Shaping a minibinder against a RelE/ParE family toxin

The target, a type II toxin-antitoxin system RelE/ParE family toxin from Levilactobacillus: MKYNLQISMDIVRDLENLNDYLTQYFSAEVAKKSLQVIVDAYQLLAEFPNQGLVIQELTSLMLIYYRLILPRNVIFYTVNSSERVVSLQRLFSHKQDMMKIFKEWLNVQDRLDGFQS

The starting binder, 71 residues long: MSKDEVEVLILVLELMLIALKSSNLSPEEKEKIKKKINKLMKELQKHAEKNDESYKPLKKKIYKLMKEVSE

Here is the predicted structure of the unmutated complex.
């Protein structure tokens, strides 16, 4: 049974930035190949949500944090099994300090939510 | 625009439609995505009209996406 796939505005922006970079500095063919791998991985997560590596320090009872390692990129996502939702959070390249950036990004999201409430 | 560039635009558009349909976006965020979708659809329509037989599978995808956006 498929999970419902949700996508953050940040991951849309991450994809646009990657496409712009690869098209500008390499080629449209490189960009297409790279994005196709990522898009295929996203769609497979709806069928196989637990295929990534669990990020234990971020995971709670309600929400499991995963990273899915691809040849050139890493997808950070969450799974809510009770709601049957896979939520795509961020897309990084392997050359970034991904865990530091993702943890800082989550802290900003938490502060914004606390500020609004 | 090359065939590869058209295929990338289709991939990005498909993800934007998923974001529009399945997430708790604010009205402002939804409007931004709708504007991006409309811009991409105009580009894709140009290529669907111009091109040769090698674009036939892409034309089918573009037409399907046009119907989904109009909903």

The site combines a target strand around Ile7, the loop after it, and helical surfaces running from Met9 to Tyr42. The binder meets it with its first helix, the following loop and part of its second helix. All structures and binding effects here are computed, and none has been tested experimentally. Mutations always refer to the binder, and each mutant is built from and compared with the incumbent, the best design so far.

Q: Binder Leu15, in the first helix, rests against target Leu15, Val39 and Tyr42. What does L15V do?

A: Predicted binding is greatly improved, and this mutant becomes the incumbent. Val15 keeps target Leu15 and Tyr42 and trades Val39 for Ile7. Elsewhere, binder Val8 gains target Asn19, and binder Lys32 gains target Met9. The shorter side chain probably lets the helix settle better into this hydrophobic patch.

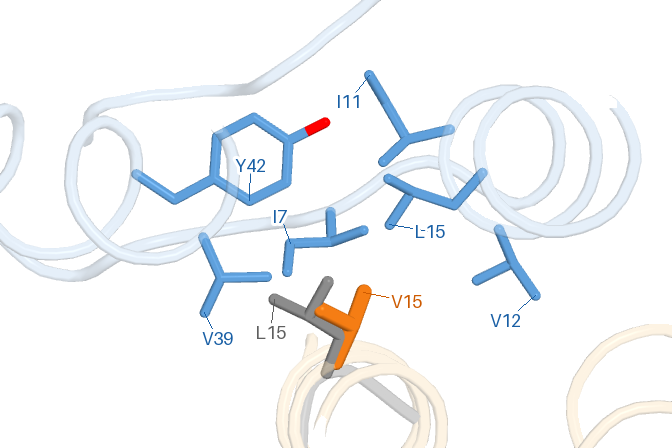
L15V near target Ile7, Leu15, Val39 and Tyr42, with the old side chain gray, the new one orange and target residues blue. In every panel, a dashed line is a polar contact in that particular model; the description keeps to bonds found in a majority of the models.

Q: Binder Glu5, early in the first helix, touches target Ala28. How does E5Q compare?

A: Predicted binding is essentially unchanged, so Glu5 stays. Glutamine makes the same contact, suggesting that the charge matters little here.

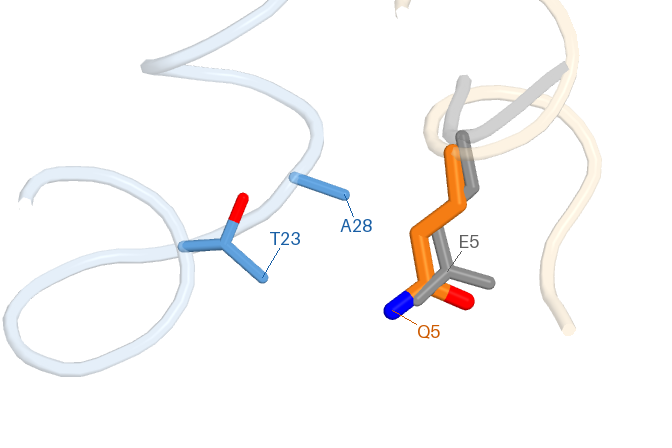
E5Q beside target Thr23 and Ala28.

Q: Binder Val8, in the first helix, meets target Asn19, Ala31 and Lys32. What follows from V8I?

A: The calculation has no clear preference, and the incumbent stands. Ile8 adds target Ala28, but binder Asp4 loses its salt bridge to target Lys32, and binder Met16 and Lys36 no longer press against target Glu16. The gain and losses may cancel.

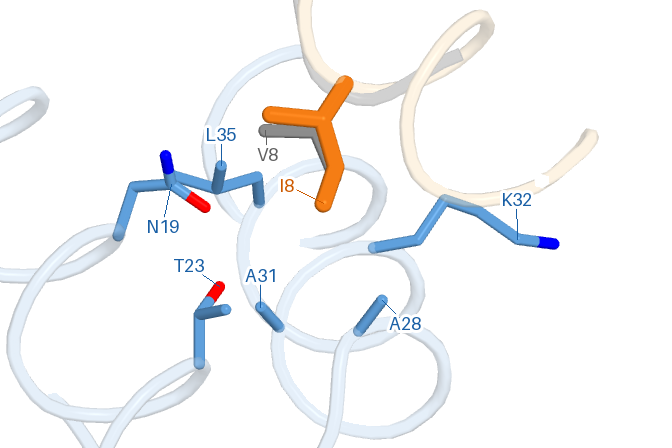
V8I among target Asn19, Ala28, Ala31 and Lys32.

Q: Binder Asp4 lies by target Ala28 and Glu29 and pairs with Lys32. Binder Glu5 touches target Ala28, Val15 meets target Ile7, Leu15 and Tyr42, and loop residue Leu25 grazes target Ile7 and Met9. How does D4Y+E5L+V15L+L25F fare?

A: It underperforms severely in silico, with no reliable placement on the target. Restoring the less favored leucine at 15 plausibly contributes, but the other mutations may also do harm.

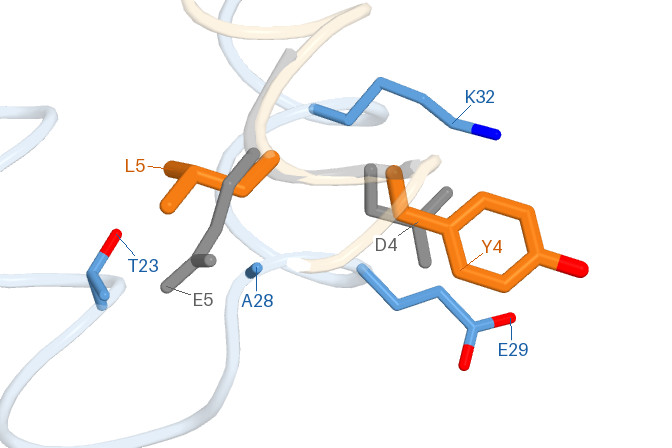
D4Y and E5L, laid onto the earlier design's pose, near target Ala28, Glu29 and Lys32.

Q: Binder Asp4 and Glu7 form salt bridges with target Lys32, loop residue Ser23 hydrogen-bonds to target Gln6, and second-helix Lys36 pairs with target Glu16. What about D4N+E7K+S23G+K36N?

A: Predicted binding is far weaker, and the complex cannot be modeled with confidence. The mutations remove the groups behind these polar links and put a positive charge near target Lys32. Any of these changes could matter.

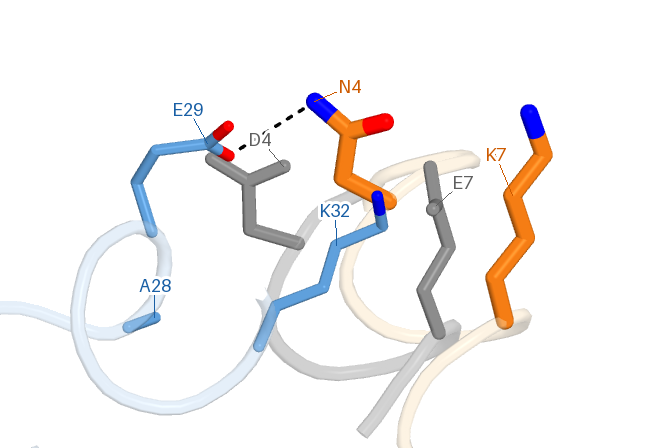
D4N and E7K near target Ala28, Glu29 and Lys32.

Q: Along the binder's first helix, Asp4 pairs with target Lys32, Leu11 contacts target Leu35, Gln36 and Val39, Val15 meets target Ile7, Leu15 and Tyr42, and Ile18 touches target Leu5 and Ile7. How does D4E+L11F+V15F+I18V compare?

A: It is inferior by the score. Phe11 keeps the same neighbors, and Phe15 adds target Ile11, Val12 and Leu88, while Glu4 loses the salt bridge and Val18 loses target Leu5. The rings may crowd the interface, though the losses could equally be responsible. More contact need not mean a better fit.

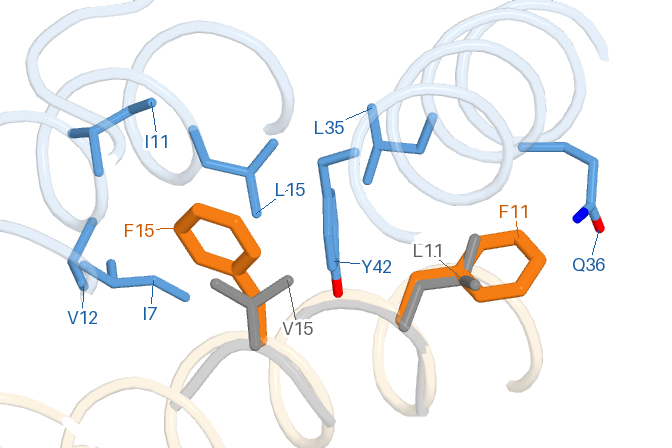
V15F and L11F against target Ile7, Ile11, Val12, Leu15, Leu35, Gln36 and Tyr42.

Q: Binder Glu7 and Lys36 pair with target Lys32 and Glu16, respectively. Binder Leu11 lies on target Leu35, Gln36 and Val39, and loop residue Asn24 touches target Gln6. What does E7W+L11V+N24H+K36N do?

A: The calculation strongly disfavors it and finds no dependable binding mode. Giving up both charge pairs while shortening a central hydrophobic side chain is a likely cause, with no single mutation isolated.

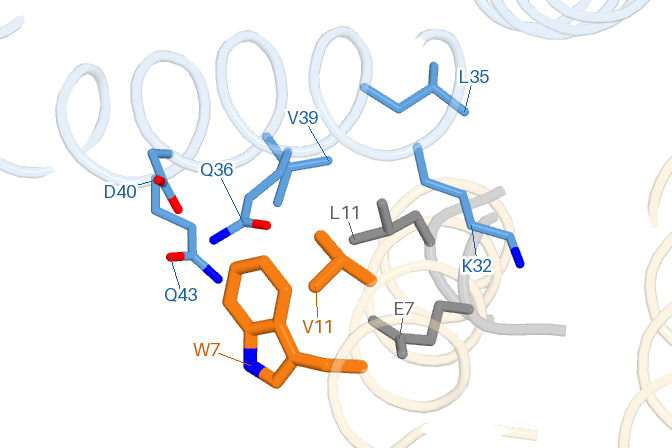
L11V and E7W near target Lys32, Leu35, Gln36 and Val39.

Q: Binder Ala19, late in the first helix, touches target Ile7. Binder Asp4, Asn24 and Lys36 engage target Lys32, Gln6 and Glu16, in that order. What comes of D4E+A19V+N24K+K36E?

A: Predicted binding is sharply reduced, and the binder's position becomes uncertain. Glu36 could repel target Glu16 and Val19 could crowd target Ile7, but these effects cannot be separated.

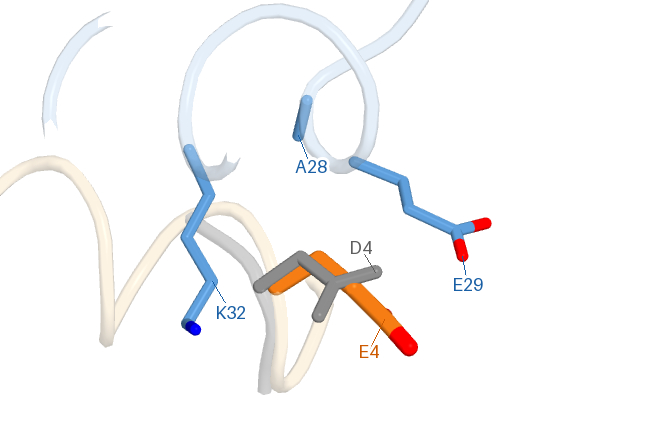
D4E beside target Ala28, Glu29 and Lys32.

Q: Binder Glu29, in the second helix, only brushes target Met9. What is the effect of E29D?

A: The two designs are about level by the score, so Glu29 remains. Asp29 makes fuller contact with target Met9, but an acid probably has little to offer a nonpolar methionine at either length.

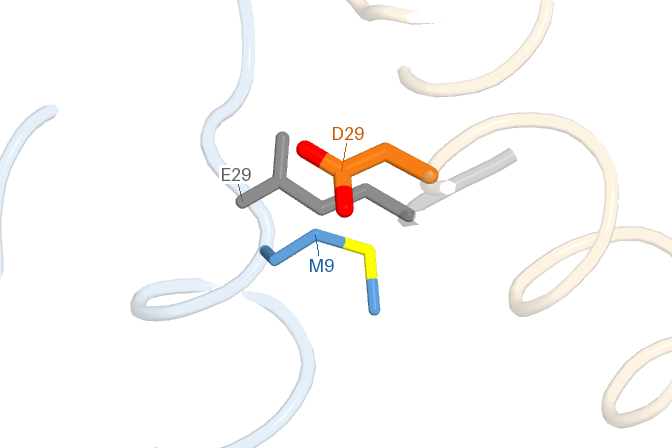
E29D next to target Met9.

Q: Binder Leu11 sits against target Leu35, Gln36 and Val39. How does L11T fare?

A: This mutant is far inferior by the score, and no trustworthy complex emerges. Threonine is shorter and carries a hydroxyl, so it probably covers target Leu35 and Val39 poorly. Because this mutation acts alone, it marks position 11 as a likely anchor.

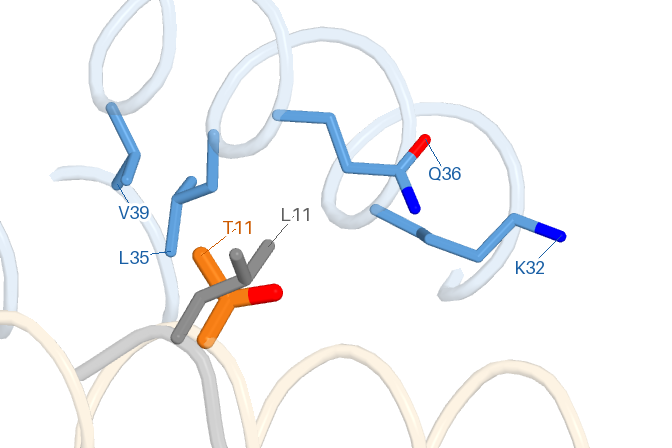
L11T facing target Leu35, Gln36 and Val39.

Q: Binder Val8 contacts target Asn19, Ala31 and Lys32. What happens with V8A?

A: Predicted binding is stronger, making this the incumbent. Ala8 touches only target Lys32, and binder Asp4 loses its salt bridge to that residue. The contacts do not explain the gain. A small side chain may ease the approach of the helices, although the larger isoleucine carried no clear penalty.

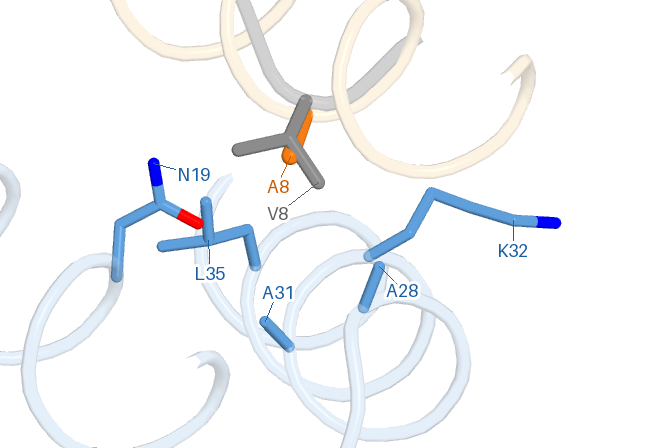
V8A near target Asn19, Ala31 and Lys32.

Q: In the binder's loop, Ser23 hydrogen-bonds to target Gln6. What does S23L do?

A: It underperforms in silico and is set aside. Leu23 only skims target Gln6. Its side chain cannot form hydrogen bonds, which likely makes it a poor partner for the glutamine amide.

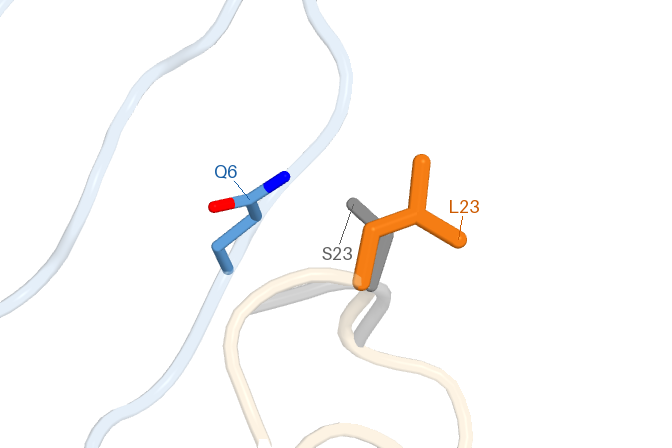
S23L beside target Gln6.

Q: Binder Met16, in the first helix, lies against target Val12 and Glu16. How does M16D compare?

A: Predicted binding stays about the same, and Met16 is kept. Asp16 retains only a faint contact with target Val12, suggesting that the methionine's packing contributes little.

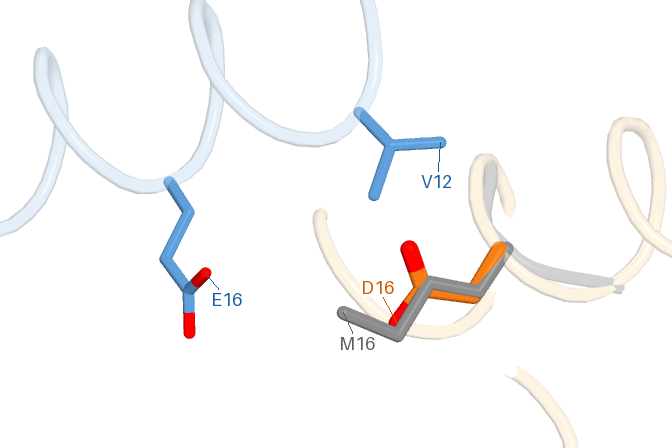
M16D near target Val12 and Glu16.

Q: Binder Leu11 still contacts target Leu35, Gln36 and Val39. What about L11I?

A: Neither design is clearly favored by the calculation, so Leu11 stays. Ile11 holds the same neighbors, and binder Asp4 regains its salt bridge to target Lys32. Isoleucine shares threonine's branching but leucine's size and hydrophobicity, so nonpolar bulk appears to be what counts.

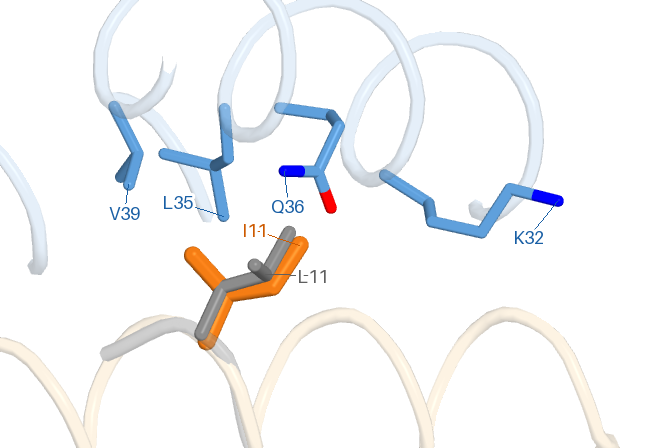
L11I facing target Leu35, Gln36 and Val39.

Q: Binder Glu7 pairs with target Lys32, Val15 meets target Ile7, Leu15 and Tyr42, Met16 touches target Val12 and Glu16, and Glu29 touches target Met9. How does E7D+V15F+M16G+E29W fare?

A: Predicted binding is much weaker, with no convincing docked arrangement. Phenylalanine at 15 again accompanies a loss, consistent with crowding. However, glycine can also destabilize a helix, and the other mutations may share the blame.

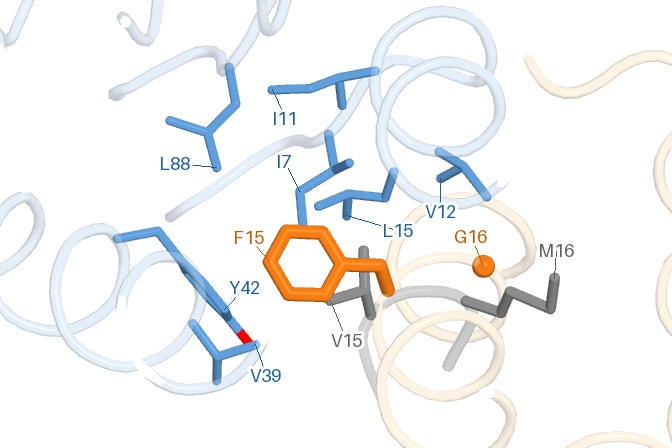
V15F and M16G near target Ile7, Val12, Leu15 and Tyr42.

Q: Binder Ala19 rests on target Ile7. What follows from A19E?

A: The calculation heavily disfavors it. Glu19 keeps target Ile7, reaches Met9 and hydrogen-bonds to the Met9 backbone. Yet binder Ser22 and Ser23 lose their hydrogen bonds to the target's Ile7 backbone and Gln6, and binder Met16 loses target Glu16. The long, charged side chain seems to pry the binder's loop off the target's strand.

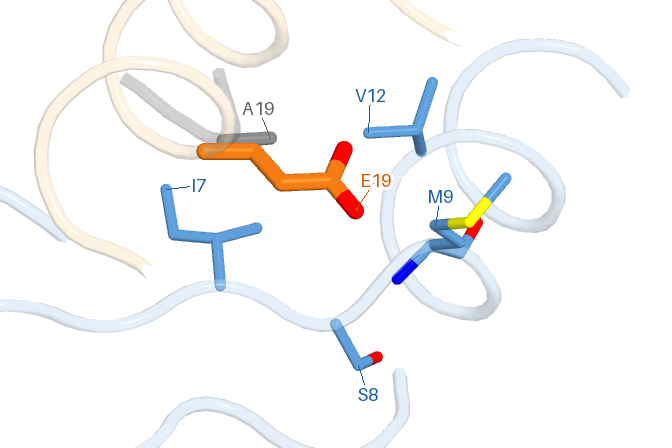
A19E beside target Ile7, Ser8, Met9 and Val12.

Q: Binder Asp4 lies by target Ala28 and the like-charged Glu29. Binder Ala8 touches target Lys32, Asn24 touches target Gln6, and Lys36 pairs with target Glu16. What does D4K+A8V+N24K+K36E do?

A: It underperforms by a wide margin in silico and yields no credible complex. Val8 undoes an earlier gain, and Glu36 would face another acid. N24K+K36E also appeared in an earlier large loss, which casts suspicion on that pair without isolating either mutation.

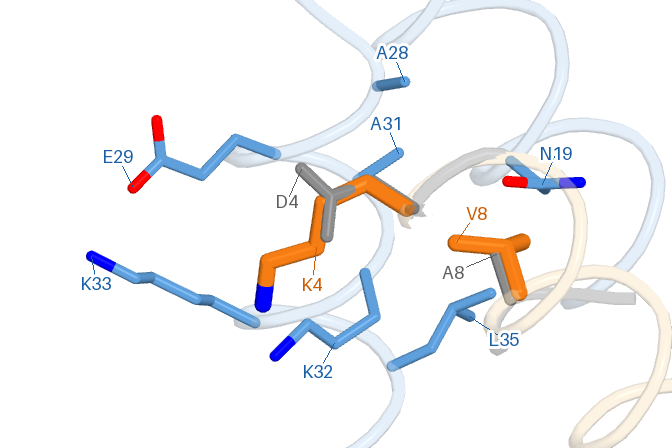
A8V and D4K, laid onto the earlier design's pose, near target Ala28, Glu29, Ala31 and Lys32.

Q: Binder Val69, in the third helix, has no lasting contact with the target. How does V69A compare?

A: Predicted binding is effectively unchanged, and the incumbent holds. Ala69 makes no steady contact either, as expected for a position away from the interface.

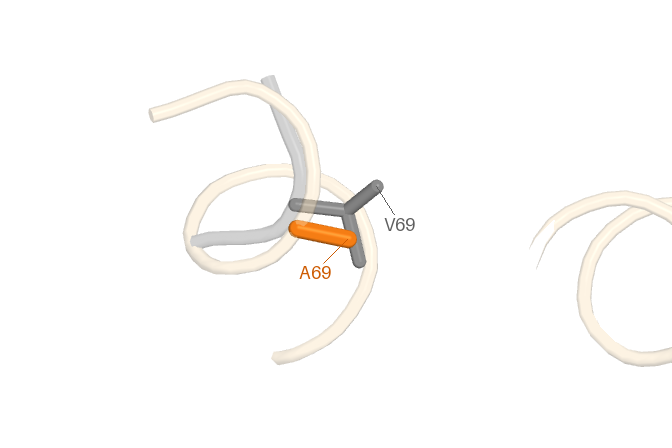
V69A, with no target residue close enough to be drawn.

Q: Binder Val12, in the first helix, lightly touches target Glu16 and Leu35, while Leu25 grazes target Ile7, Ser8 and Met9. In the binder's second helix, Lys32 brushes target Met9 and Lys46 has no steady partner. How does V12L+L25V+K32E+K46E fare?

A: It outperforms the incumbent in silico and replaces it. Leu12 nestles against target Leu15, Asn19 and Leu35, and Val25 settles on target Ser8. Glu32 contacts target Met9 and forms a salt bridge with Arg13, while Glu46 has no steady contact. Binder Ile18 gains target Leu5 and binder Lys36 gains target Met9, though binder Asn24 leaves target Gln6. Fuller hydrophobic packing and the new charge pair are plausible reasons, but the credit belongs to the set.

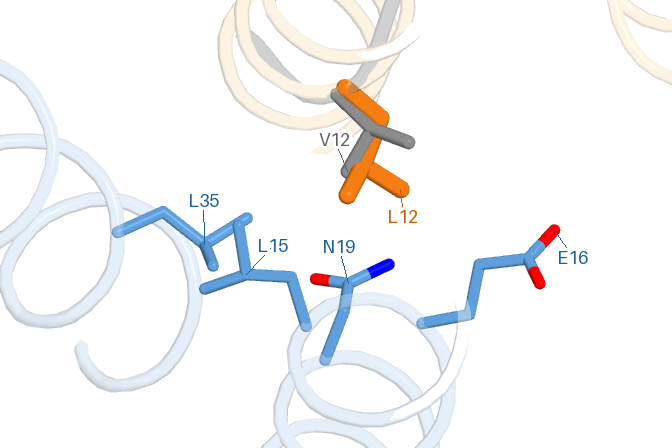
V12L among target Leu15, Glu16, Asn19 and Leu35.

That mutant is the best design overall. It carries V8A+V12L+L15V+L25V+K32E+K46E, its interface is modeled with confidence, and its predicted binding is far stronger than that of the starting binder.

The final sequence: MSKDEVEALILLLEVMLIALKSSNVSPEEKEEIKKKINKLMKELQEHAEKNDESYKPLKKKIYKLMKEVSE

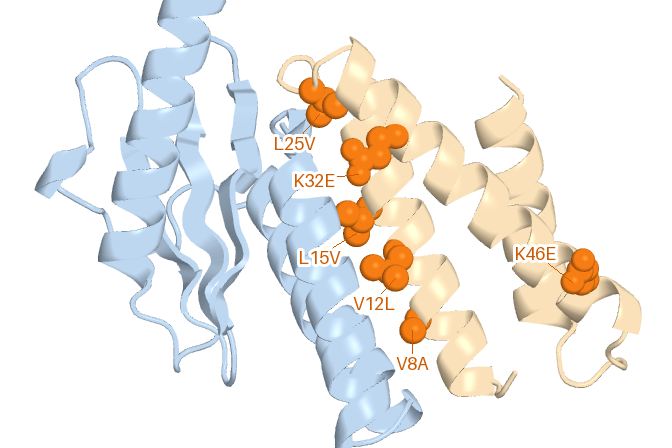
The whole final complex, with the target pale blue, the binder pale orange and the side chains that differ from the start as orange spheres.

The predictions favor a first helix with carefully sized hydrophobic side chains: leucine or isoleucine at 11 against target Leu35 and Val39, valine at 15 against target Ile7, Leu15 and Tyr42, and alanine at both 8 and 19. Binder Ile18 covers target Leu5 and Ile7. Leucine at 12 also appears suitable, though it was tried only alongside other mutations.

Around this core, the favored design uses binder Ser22, Ser23 and Asn24 to hydrogen-bond with the target's Ile7 backbone, Gln6 and Ser87. Binder Glu7, Glu32 and Lys36 complement target Lys32, Arg13 and Glu16, although none of these pairs was tested alone. Binder positions 5, 16, 29 and 69 tolerate the single mutations tried.

The calculations argue against a small polar residue at 11, leucine at 15, a long acid at 19 and a hydrophobic replacement for Ser23. Less directly, they discourage aromatic bulk at 15 and charge reversals at 7 or 36.